Exploring an antibody interface with ribosomal protein uL29

The starting design is an antibody Fv, a paired heavy-chain and light-chain variable domain, with no settled position on its target, large ribosomal subunit protein uL29 from Thioalkalivibrio sulfidiphilus. Every structure and binding outcome here comes from a predictive model, not from measurement.

Target: MKASELREKNNEELKKELLELLREQFGLRMQRGAGQLARPDRFSKIRKDIARIKTVMNERSVAGE

Starting design: VH: EVQLVESGGDLVKPGGSLKLSCAASGFNIEFFHMSWVRQTPDKRLEWVATIIFFGGDTYYPDTVKGRFTISRDNAKNTLYLQMSSLKSEDTAMYYCTRSLDDGGYFGFYFEYWGQGTSVTVSS VL: NIMMTQSPSSLAVSAGEKVTMNCKSSQSLYDILYGKNELAWYQQKPGQSPKLLIYWASTRHSGVPDRFTGSGSGTDFTLTISSVQTEDLAVYYCHQDFVKSAMTFGGGTKLEIK

Predicted structure:
Amino acid sequence: MKASELREKNNEELKKELLELLREQFGLRMQRGAGQLARPDRFSKIRKDIARIKTVMNERSVAGE
Amino acid sequence: EVQLVESGGDLVKPGGSLKLSCAASGFNIEFFHMSWVRQTPDKRLEWVATIIFFGGDTYYPDTVKGRFTISRDNAKNTLYLQMSSLKSEDTAMYYCTRSLDDGGYFGFYFEYWGQGTSVTVSS
Amino acid sequence: NIMMTQSPSSLAVSAGEKVTMNCKSSQSLYDILYGKNELAWYQQKPGQSPKLLIYWASTRHSGVPDRFTGSGSGTDFTLTISSVQTEDLAVYYCHQDFVKSAMTFGGGTKLEIK
């Protein structure tokens, strides 16, 4: 998801998406415990999306919103 | 400036309960994974509890699972550890920690530590 | 649980000397999903709280002097101090973050300066 699309969302929407991504990331890491890399492309995308959402939310926190 | 200040450590009897607090300043506690780590009298470090950022998902080692509960109050910017059924082996210095922001890797690398609060469980 | 074994338990060296200490895990800490070894090093000076030195086995945390080098992969990891300073007197702990519900620390290596 592009940063521009993320900036259109309010903090409650971003928080919900962030929680969903975190739970998916945890689920995929549990599959790693079975010795299989099931979705390496999805891991990278989740990691990047988490980082982007945190960046947008941090920018808003610094701005006093 | 990031600061973490633990409080609530005390002398308690086995089977007792205690609630530790960690007042955070210089950052918003909701944005970080927060953890409790304890140091026993023999200087060993033991991870005790983690609560993930934004969520209520929590993790505990088997040694404290079911007896300890990590929680936070985002409005007060404060982390808690509710301890029950305390045992002598829970005697330790308890540190509040904030995880490093690792760019979405979901790591629990303890970047900031408070000064600790001392818990002694003895009859 | 992943057991973390540190060696030696203690050592003493003169300022300026090179120091190497080891951490061994009971299973691989290499996370193929991220391409990282989920291993950290912490420094605890007398009377102080621990301080993060190294994460991902070899990445120095911000502000950590470049004389501290983390290396190793899989089950065997090393912290090296290339030229020990008097302020490096501390206990050094390794820590695995590979199993999020069962993170464990090594027993520590105490570094003394003669």

Residues are numbered sequentially along each chain, without an antibody numbering scheme. Each round is built on and compared with the baseline, the best design so far.

What happens with heavy-chain F54W in CDR-H2 and light-chain F98D in CDR-L3?

Prediction: a loss. One ring grows and another gives way to an acid, but neither design docks reliably, so contacts cannot explain the result.

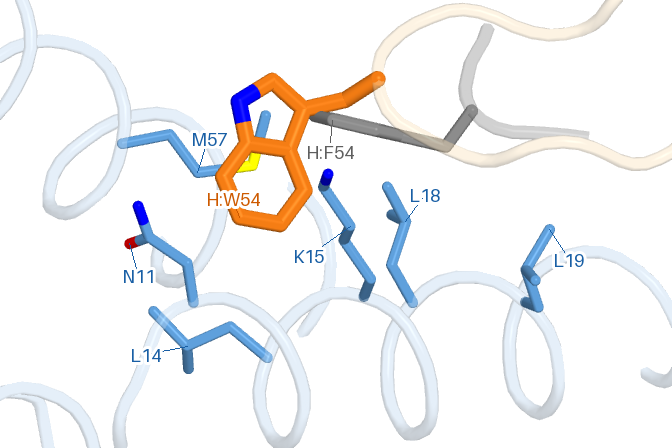
Heavy-chain F54W near target K15, L18 and M57, with the old side chain gray, the new one orange and target residues blue. The close-ups each come from a single predicted structure, whose polar contacts are dashed; the description keeps to bonds found in a majority of the models.

How does heavy-chain F53Q, in CDR-H2, fare?

Prediction: about level. Replacing the ring with a polar amide leaves the placement uncertain.

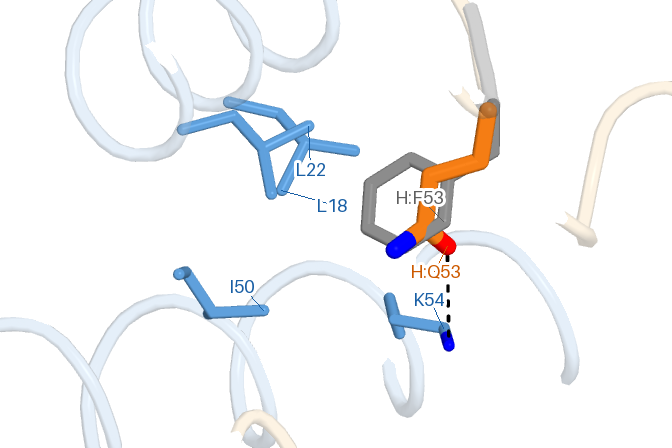
Heavy-chain F53Q with target L18, L22, I50 and K54.

What about heavy-chain I52L in CDR-H2 with light-chain I32P in CDR-L1?

Prediction: little difference. One change moves a side-chain branch and the other restricts the backbone, yet no dependable pose emerges.

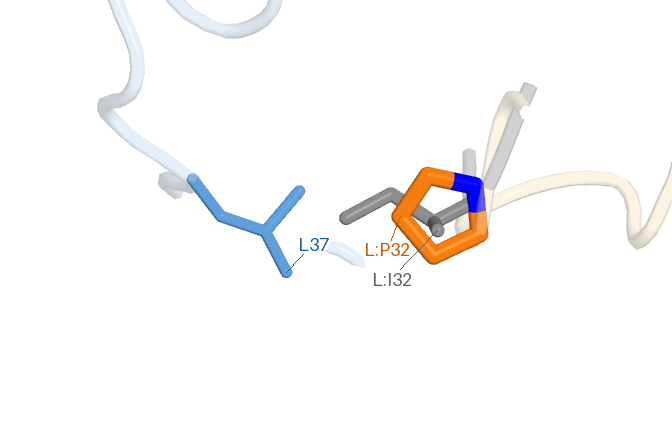
Light-chain I32P with target L37.

Does heavy-chain D57E, in CDR-H2, make a difference?

Prediction: essentially a tie. The acid gains reach, but the antibody remains unsettled and the starting design stays the baseline.

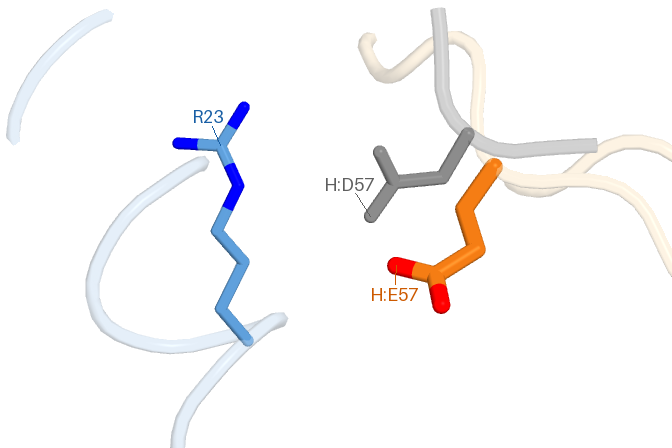
Heavy-chain D57E with target R23.

What follows from heavy-chain Y59K and G104N with light-chain L33I?

Prediction: the trio scores below the baseline. It alters CDR-H2, CDR-H3 and CDR-L1 together, and without a trustworthy pose the cause is unclear.

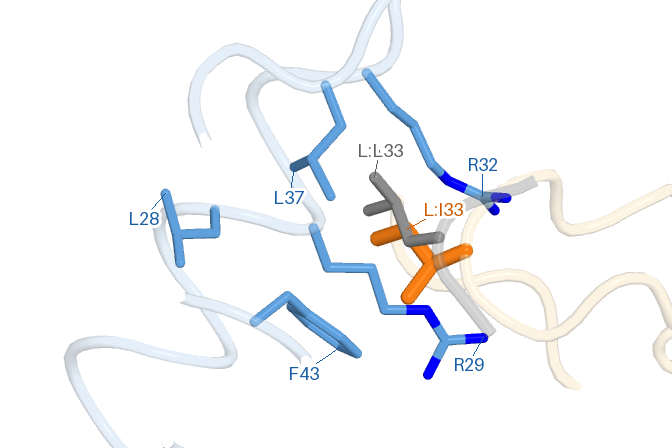
Light-chain L33I with target L28, R29, R32 and F43.

How does light-chain K100P, in CDR-L3, compare?

Prediction: a gain. A defined pose appears, with the proline resting against target F26 and R29. Proline may stiffen the loop while offering a nonpolar surface, and losing lysine may relieve repulsion from this arginine-rich patch. The change enters the baseline.

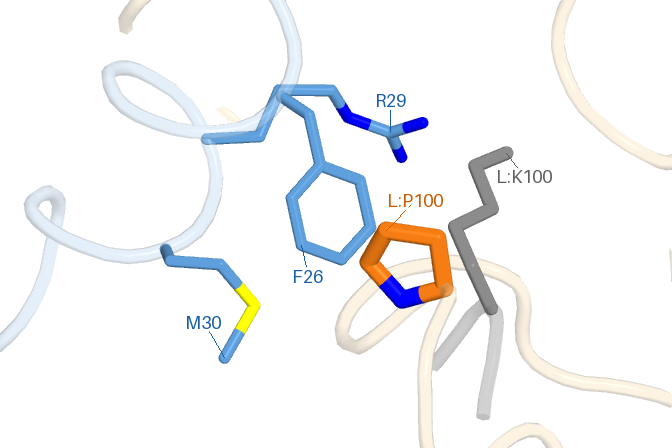
Light-chain K100P with target F26, R29 and M30.

What comes of heavy-chain F54L with light-chain L33D and P100G?

Prediction: a large loss. The pose is no longer reliable. Previously, heavy-chain F54 touched target K15, L18 and M57, light-chain L33 sat in a patch including target L28, P40 and F43, and light-chain P100 met target F26 and R29. Burying an acid or loosening the loop with glycine could each be costly, but their effects cannot be separated.

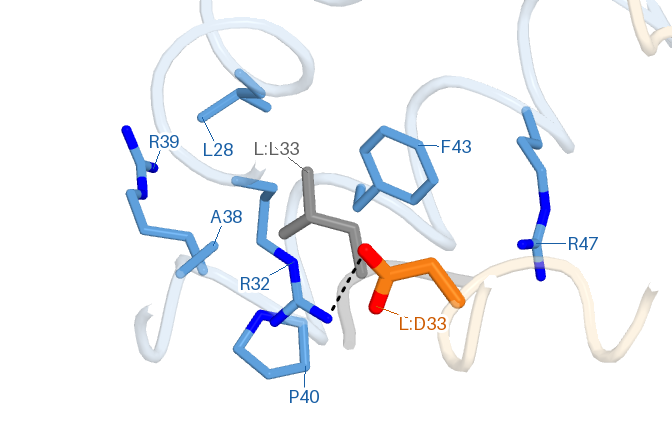
Light-chain L33D with target L28, R32, P40 and F43.

Where do heavy-chain D57F and F106V leave the design?

Prediction: it comes out ahead. Heavy-chain 57 trades a salt bridge to target R23 for packing against target L19, L22 and R23. In CDR-H3, where F106 had no lasting contact, V106 touches target Q25 and F26 and forms backbone hydrogen bonds to target Q25 and R29. The smaller residue may let the loop approach more closely, though either change could drive the gain. Both are kept.

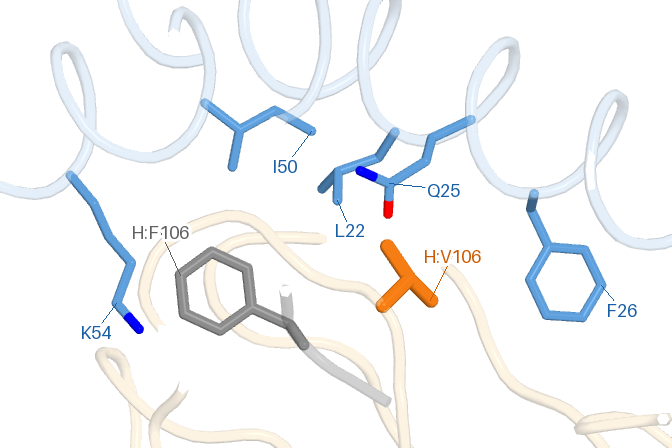
Heavy-chain F106V with target L22, Q25 and F26.

What is the effect of heavy-chain F53Q, F54L and F108E together?

Prediction: they score above the baseline. Heavy-chain F53 lay against target L18, L22, I50 and K54; glutamine keeps the L22 contact and hydrogen-bonds to K54. Heavy-chain 54 shifts from target L18, K54 and M57 to K15, L18 and L19, a largely nonpolar helical surface suited to leucine. Heavy-chain 108, in CDR-H3, makes no steady contact either way, while heavy-chain D102 gains a salt bridge to target R47.

All three changes carry forward and share the credit. F53Q was neutral before there was a pose, and F54L was part of a losing set, so context may matter.

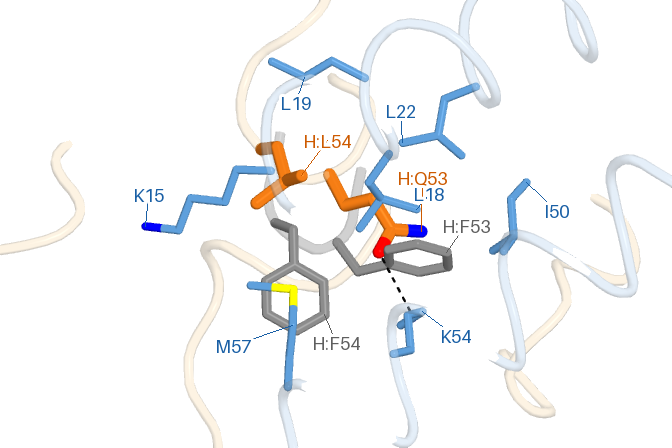
Heavy-chain F53Q and F54L with target K15, L18, L19, L22 and K54.

Does heavy-chain F31M, in CDR-H1, shift the outcome?

Prediction: no appreciable movement. Methionine keeps the contact with target M57 and drops the one with target K15, suggesting that a ring is dispensable here. The baseline retains phenylalanine.

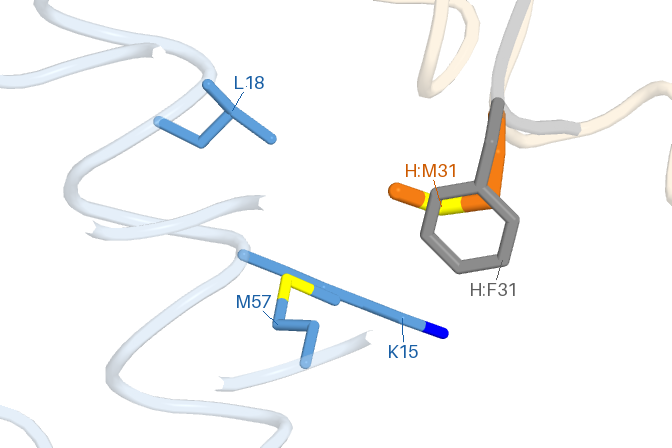
Heavy-chain F31M with target K15, L18 and M57.

How do heavy-chain G55S in CDR-H2 and light-chain D97A in CDR-L3 perform?

Prediction: the pair comes out behind. Serine only grazes target L19, where glycine had no steady contact. Alanine preserves the backbone hydrogen bond to target R29 but cannot form aspartate's salt bridge. Heavy-chain Y105 also loses its hydrogen bond to that arginine, and light-chain P100 leaves target F26. The missing charge is a plausible cause, although it is not tested alone.

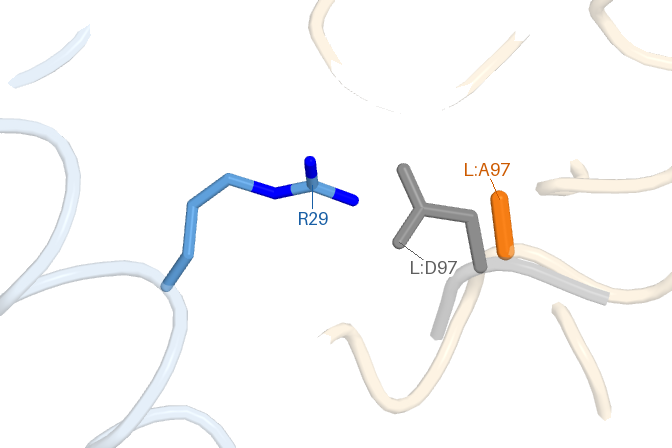
Light-chain D97A with target R29.

What happens with heavy-chain Y59N and Y105N?

Prediction: a gain, and both join the baseline. Heavy-chain 59 touches target F26 before and after. In CDR-H3, Y105 packed against target Q25 and hydrogen-bonded to target R29; N105 instead hydrogen-bonds to Q25 and makes a backbone hydrogen bond to target R47. A compact amide may fit this polar spot better than a bulky ring. Heavy-chain F31, I52 and L54 also pick up contacts with target L18, F26 and L22, respectively.

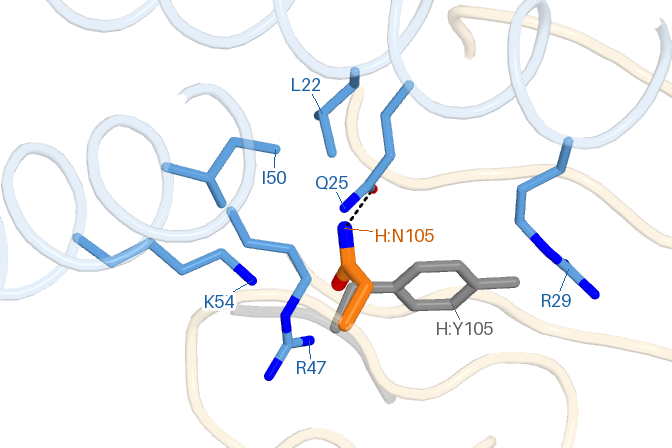
Heavy-chain Y105N with target Q25, R29 and R47.

What if heavy-chain N105Y restores the tyrosine on its own?

Prediction: a loss. Tyrosine leans on target Q25 but lacks asparagine's hydrogen bonds to target Q25 and R47. A new salt bridge from light-chain E38 to target R29 does not compensate. This single change isolates the preference for asparagine over tyrosine.

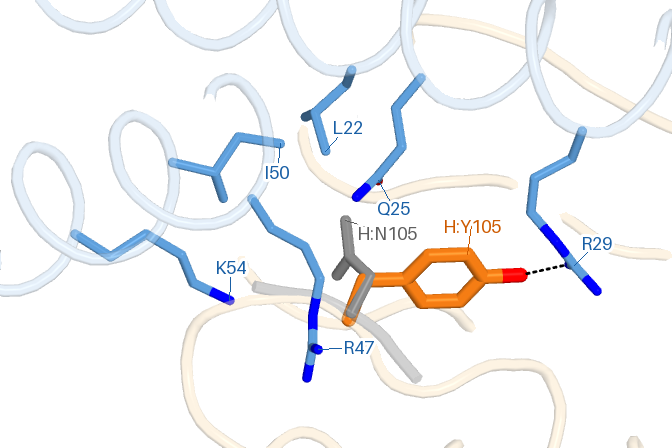
Heavy-chain N105Y with target Q25, R29 and R47.

How does heavy-chain I52L fare on this baseline?

Prediction: about even. Leucine holds target F26 but releases target L22. The backbone hydrogen bond from heavy-chain G56 to target R23 disappears, while heavy-chain F57 settles against that arginine. Either branched side chain seems acceptable, and isoleucine stays.

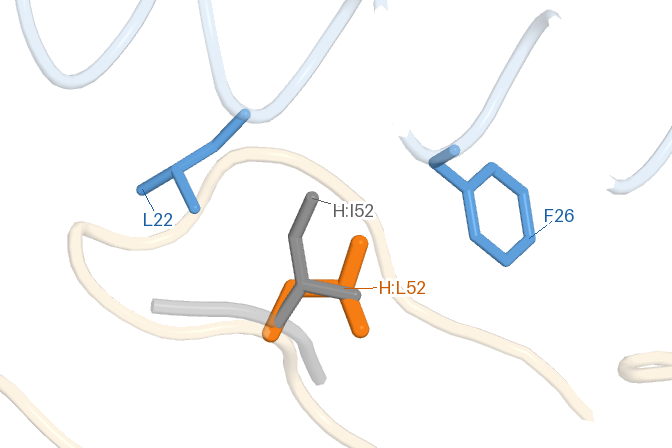
Heavy-chain I52L with target L22 and F26.

What about heavy-chain I52L and F57E with light-chain E38L?

Prediction: another near tie, so none is kept. Heavy-chain 52 again loses target L22, and heavy-chain 57 exchanges packing on target F26 for a salt bridge to target R23. In CDR-L1, L38 brushes target R29 and R32, where glutamate had no stable contact. Heavy-chain 57 appears able to use either a ring or an acid in this setting.

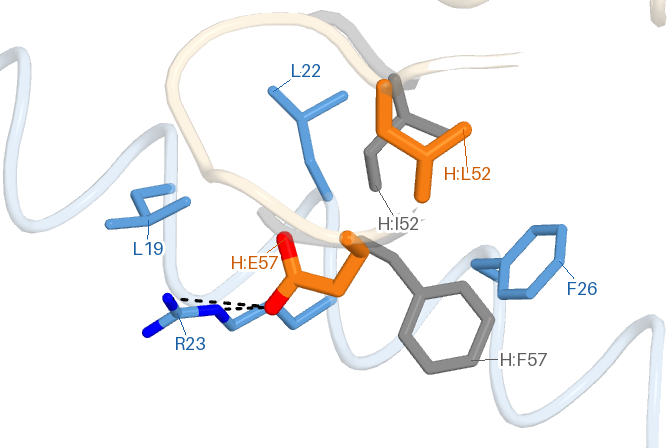
Heavy-chain I52L and F57E with target L22, R23 and F26.

What results from heavy-chain F57E, N105Y and F110M?

Prediction: the set scores far below the baseline. Heavy-chain E57 again pairs with target R23, and heavy-chain 110, in CDR-H3, has no steady contact in either form. Heavy-chain Y105 merely skims target R29, giving up the bonds to target Q25 and R47. Heavy-chain G104 loses its backbone bond to target Q25, and heavy-chain D102 its salt bridge to target R47. Disruption of this network probably contributes, though the other changes may deepen the loss.

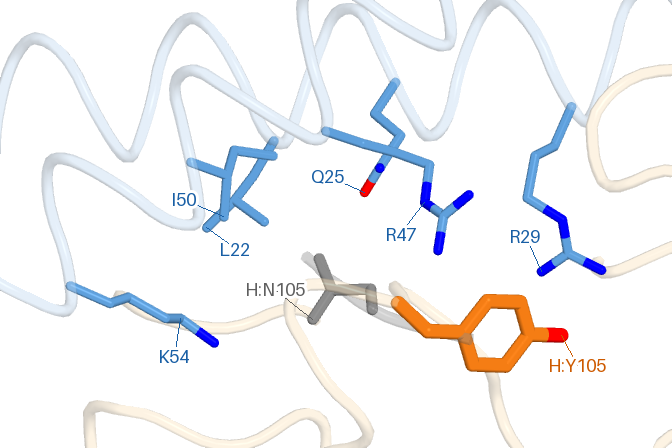
Heavy-chain N105Y with target Q25, R29 and R47.

How do heavy-chain I52L and N105Y combine?

Prediction: they come out behind. Leucine keeps only target F26. Tyrosine packs on target Q25 and hydrogen-bonds to target R29, but asparagine's bonds vanish, as does the salt bridge from heavy-chain D102 to target R47. Since I52L alone was neutral, tyrosine is the likelier cause.

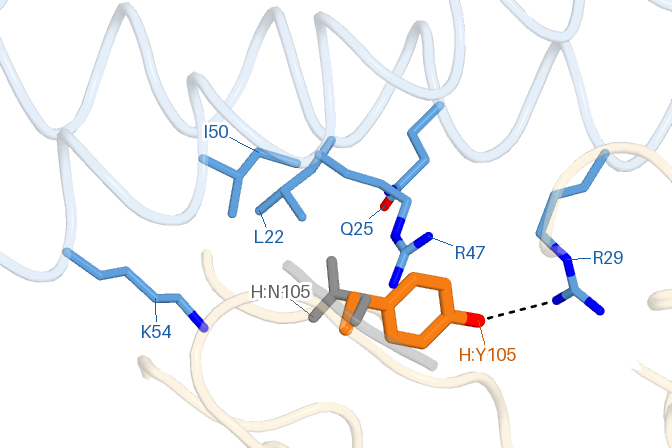
Heavy-chain N105Y with target Q25, R29 and R47.

And heavy-chain N105Y with light-chain F98E?

Prediction: a large loss. Tyrosine makes no persistent contact, and heavy-chain D102 again parts from target R47. Light-chain F98 packed against target R32 and formed a backbone hydrogen bond to it; glutamate replaces both with a salt bridge. Even with new bridges from light-chain D31 and E38 to target R29, the drop exceeds that of N105Y alone, suggesting that the ring serves better than the charge.

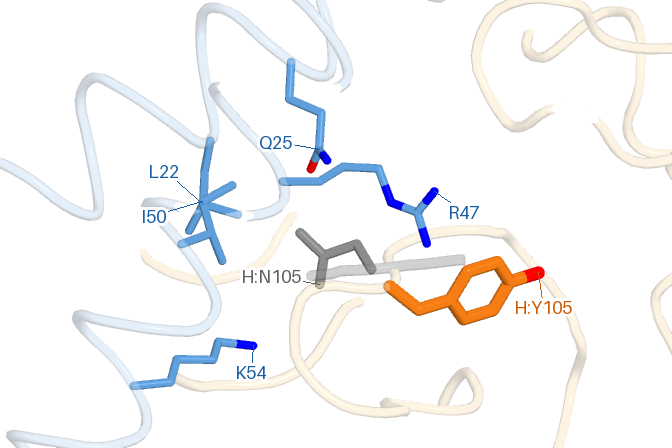
Heavy-chain N105Y with target L22, Q25 and R47.

The best design overall carries heavy-chain F53Q, F54L, D57F, Y59N, Y105N, F106V and F108E with light-chain K100P. It scores far above the start in the prediction, with a moderately confident interface.

Final design: VH: EVQLVESGGDLVKPGGSLKLSCAASGFNIEFFHMSWVRQTPDKRLEWVATIIQLGGFTNYPDTVKGRFTISRDNAKNTLYLQMSSLKSEDTAMYYCTRSLDDGGNVGEYFEYWGQGTSVTVSS VL: NIMMTQSPSSLAVSAGEKVTMNCKSSQSLYDILYGKNELAWYQQKPGQSPKLLIYWASTRHSGVPDRFTGSGSGTDFTLTISSVQTEDLAVYYCHQDFVPSAMTFGGGTKLEIK

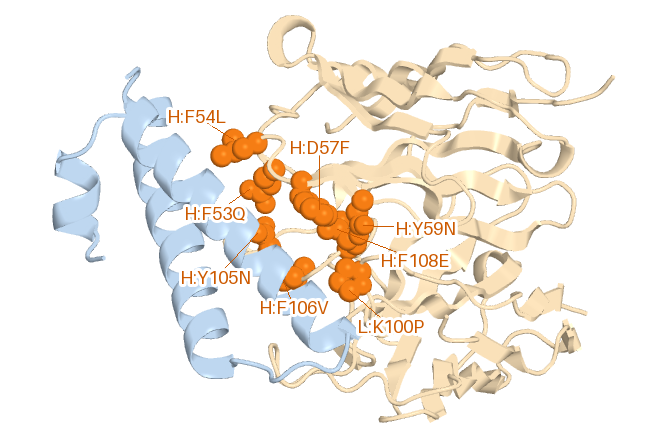
The final complex, with the target pale blue, the binder pale orange and side chains that differ from the start as orange spheres.

The predictions favor a binder that covers the target's nonpolar helical surface while pairing with the polar residues beside it. Heavy-chain 31, 52 and 54 supply hydrophobic side chains for target L18, L19, L22, F26 and M57, with methionine tolerated at 31 and leucine at 52. On the light-chain side, the favored design places P100 against target F26, R29 and M30, L33 and Y34 against target F43, and the ring of F98 against target R32.

The clearest polar preference is asparagine at heavy-chain 105, which joins G104 in hydrogen-bonding to target Q25 and R47. Around it, heavy-chain Q53 and D101 engage target K54, heavy-chain D102 pairs with target R47, and light-chain D97 with target R29, though their individual worth is less certain.

The predictions disfavor tyrosine at heavy-chain 105 and the starting lysine at light-chain 100. More tentatively, they argue against removing the acid at light-chain 97 or putting acids at light-chain 33 and 98. Although the target is rich in arginine, added salt bridges do not rescue designs that give up the hydrogen bonds to target Q25 and R47.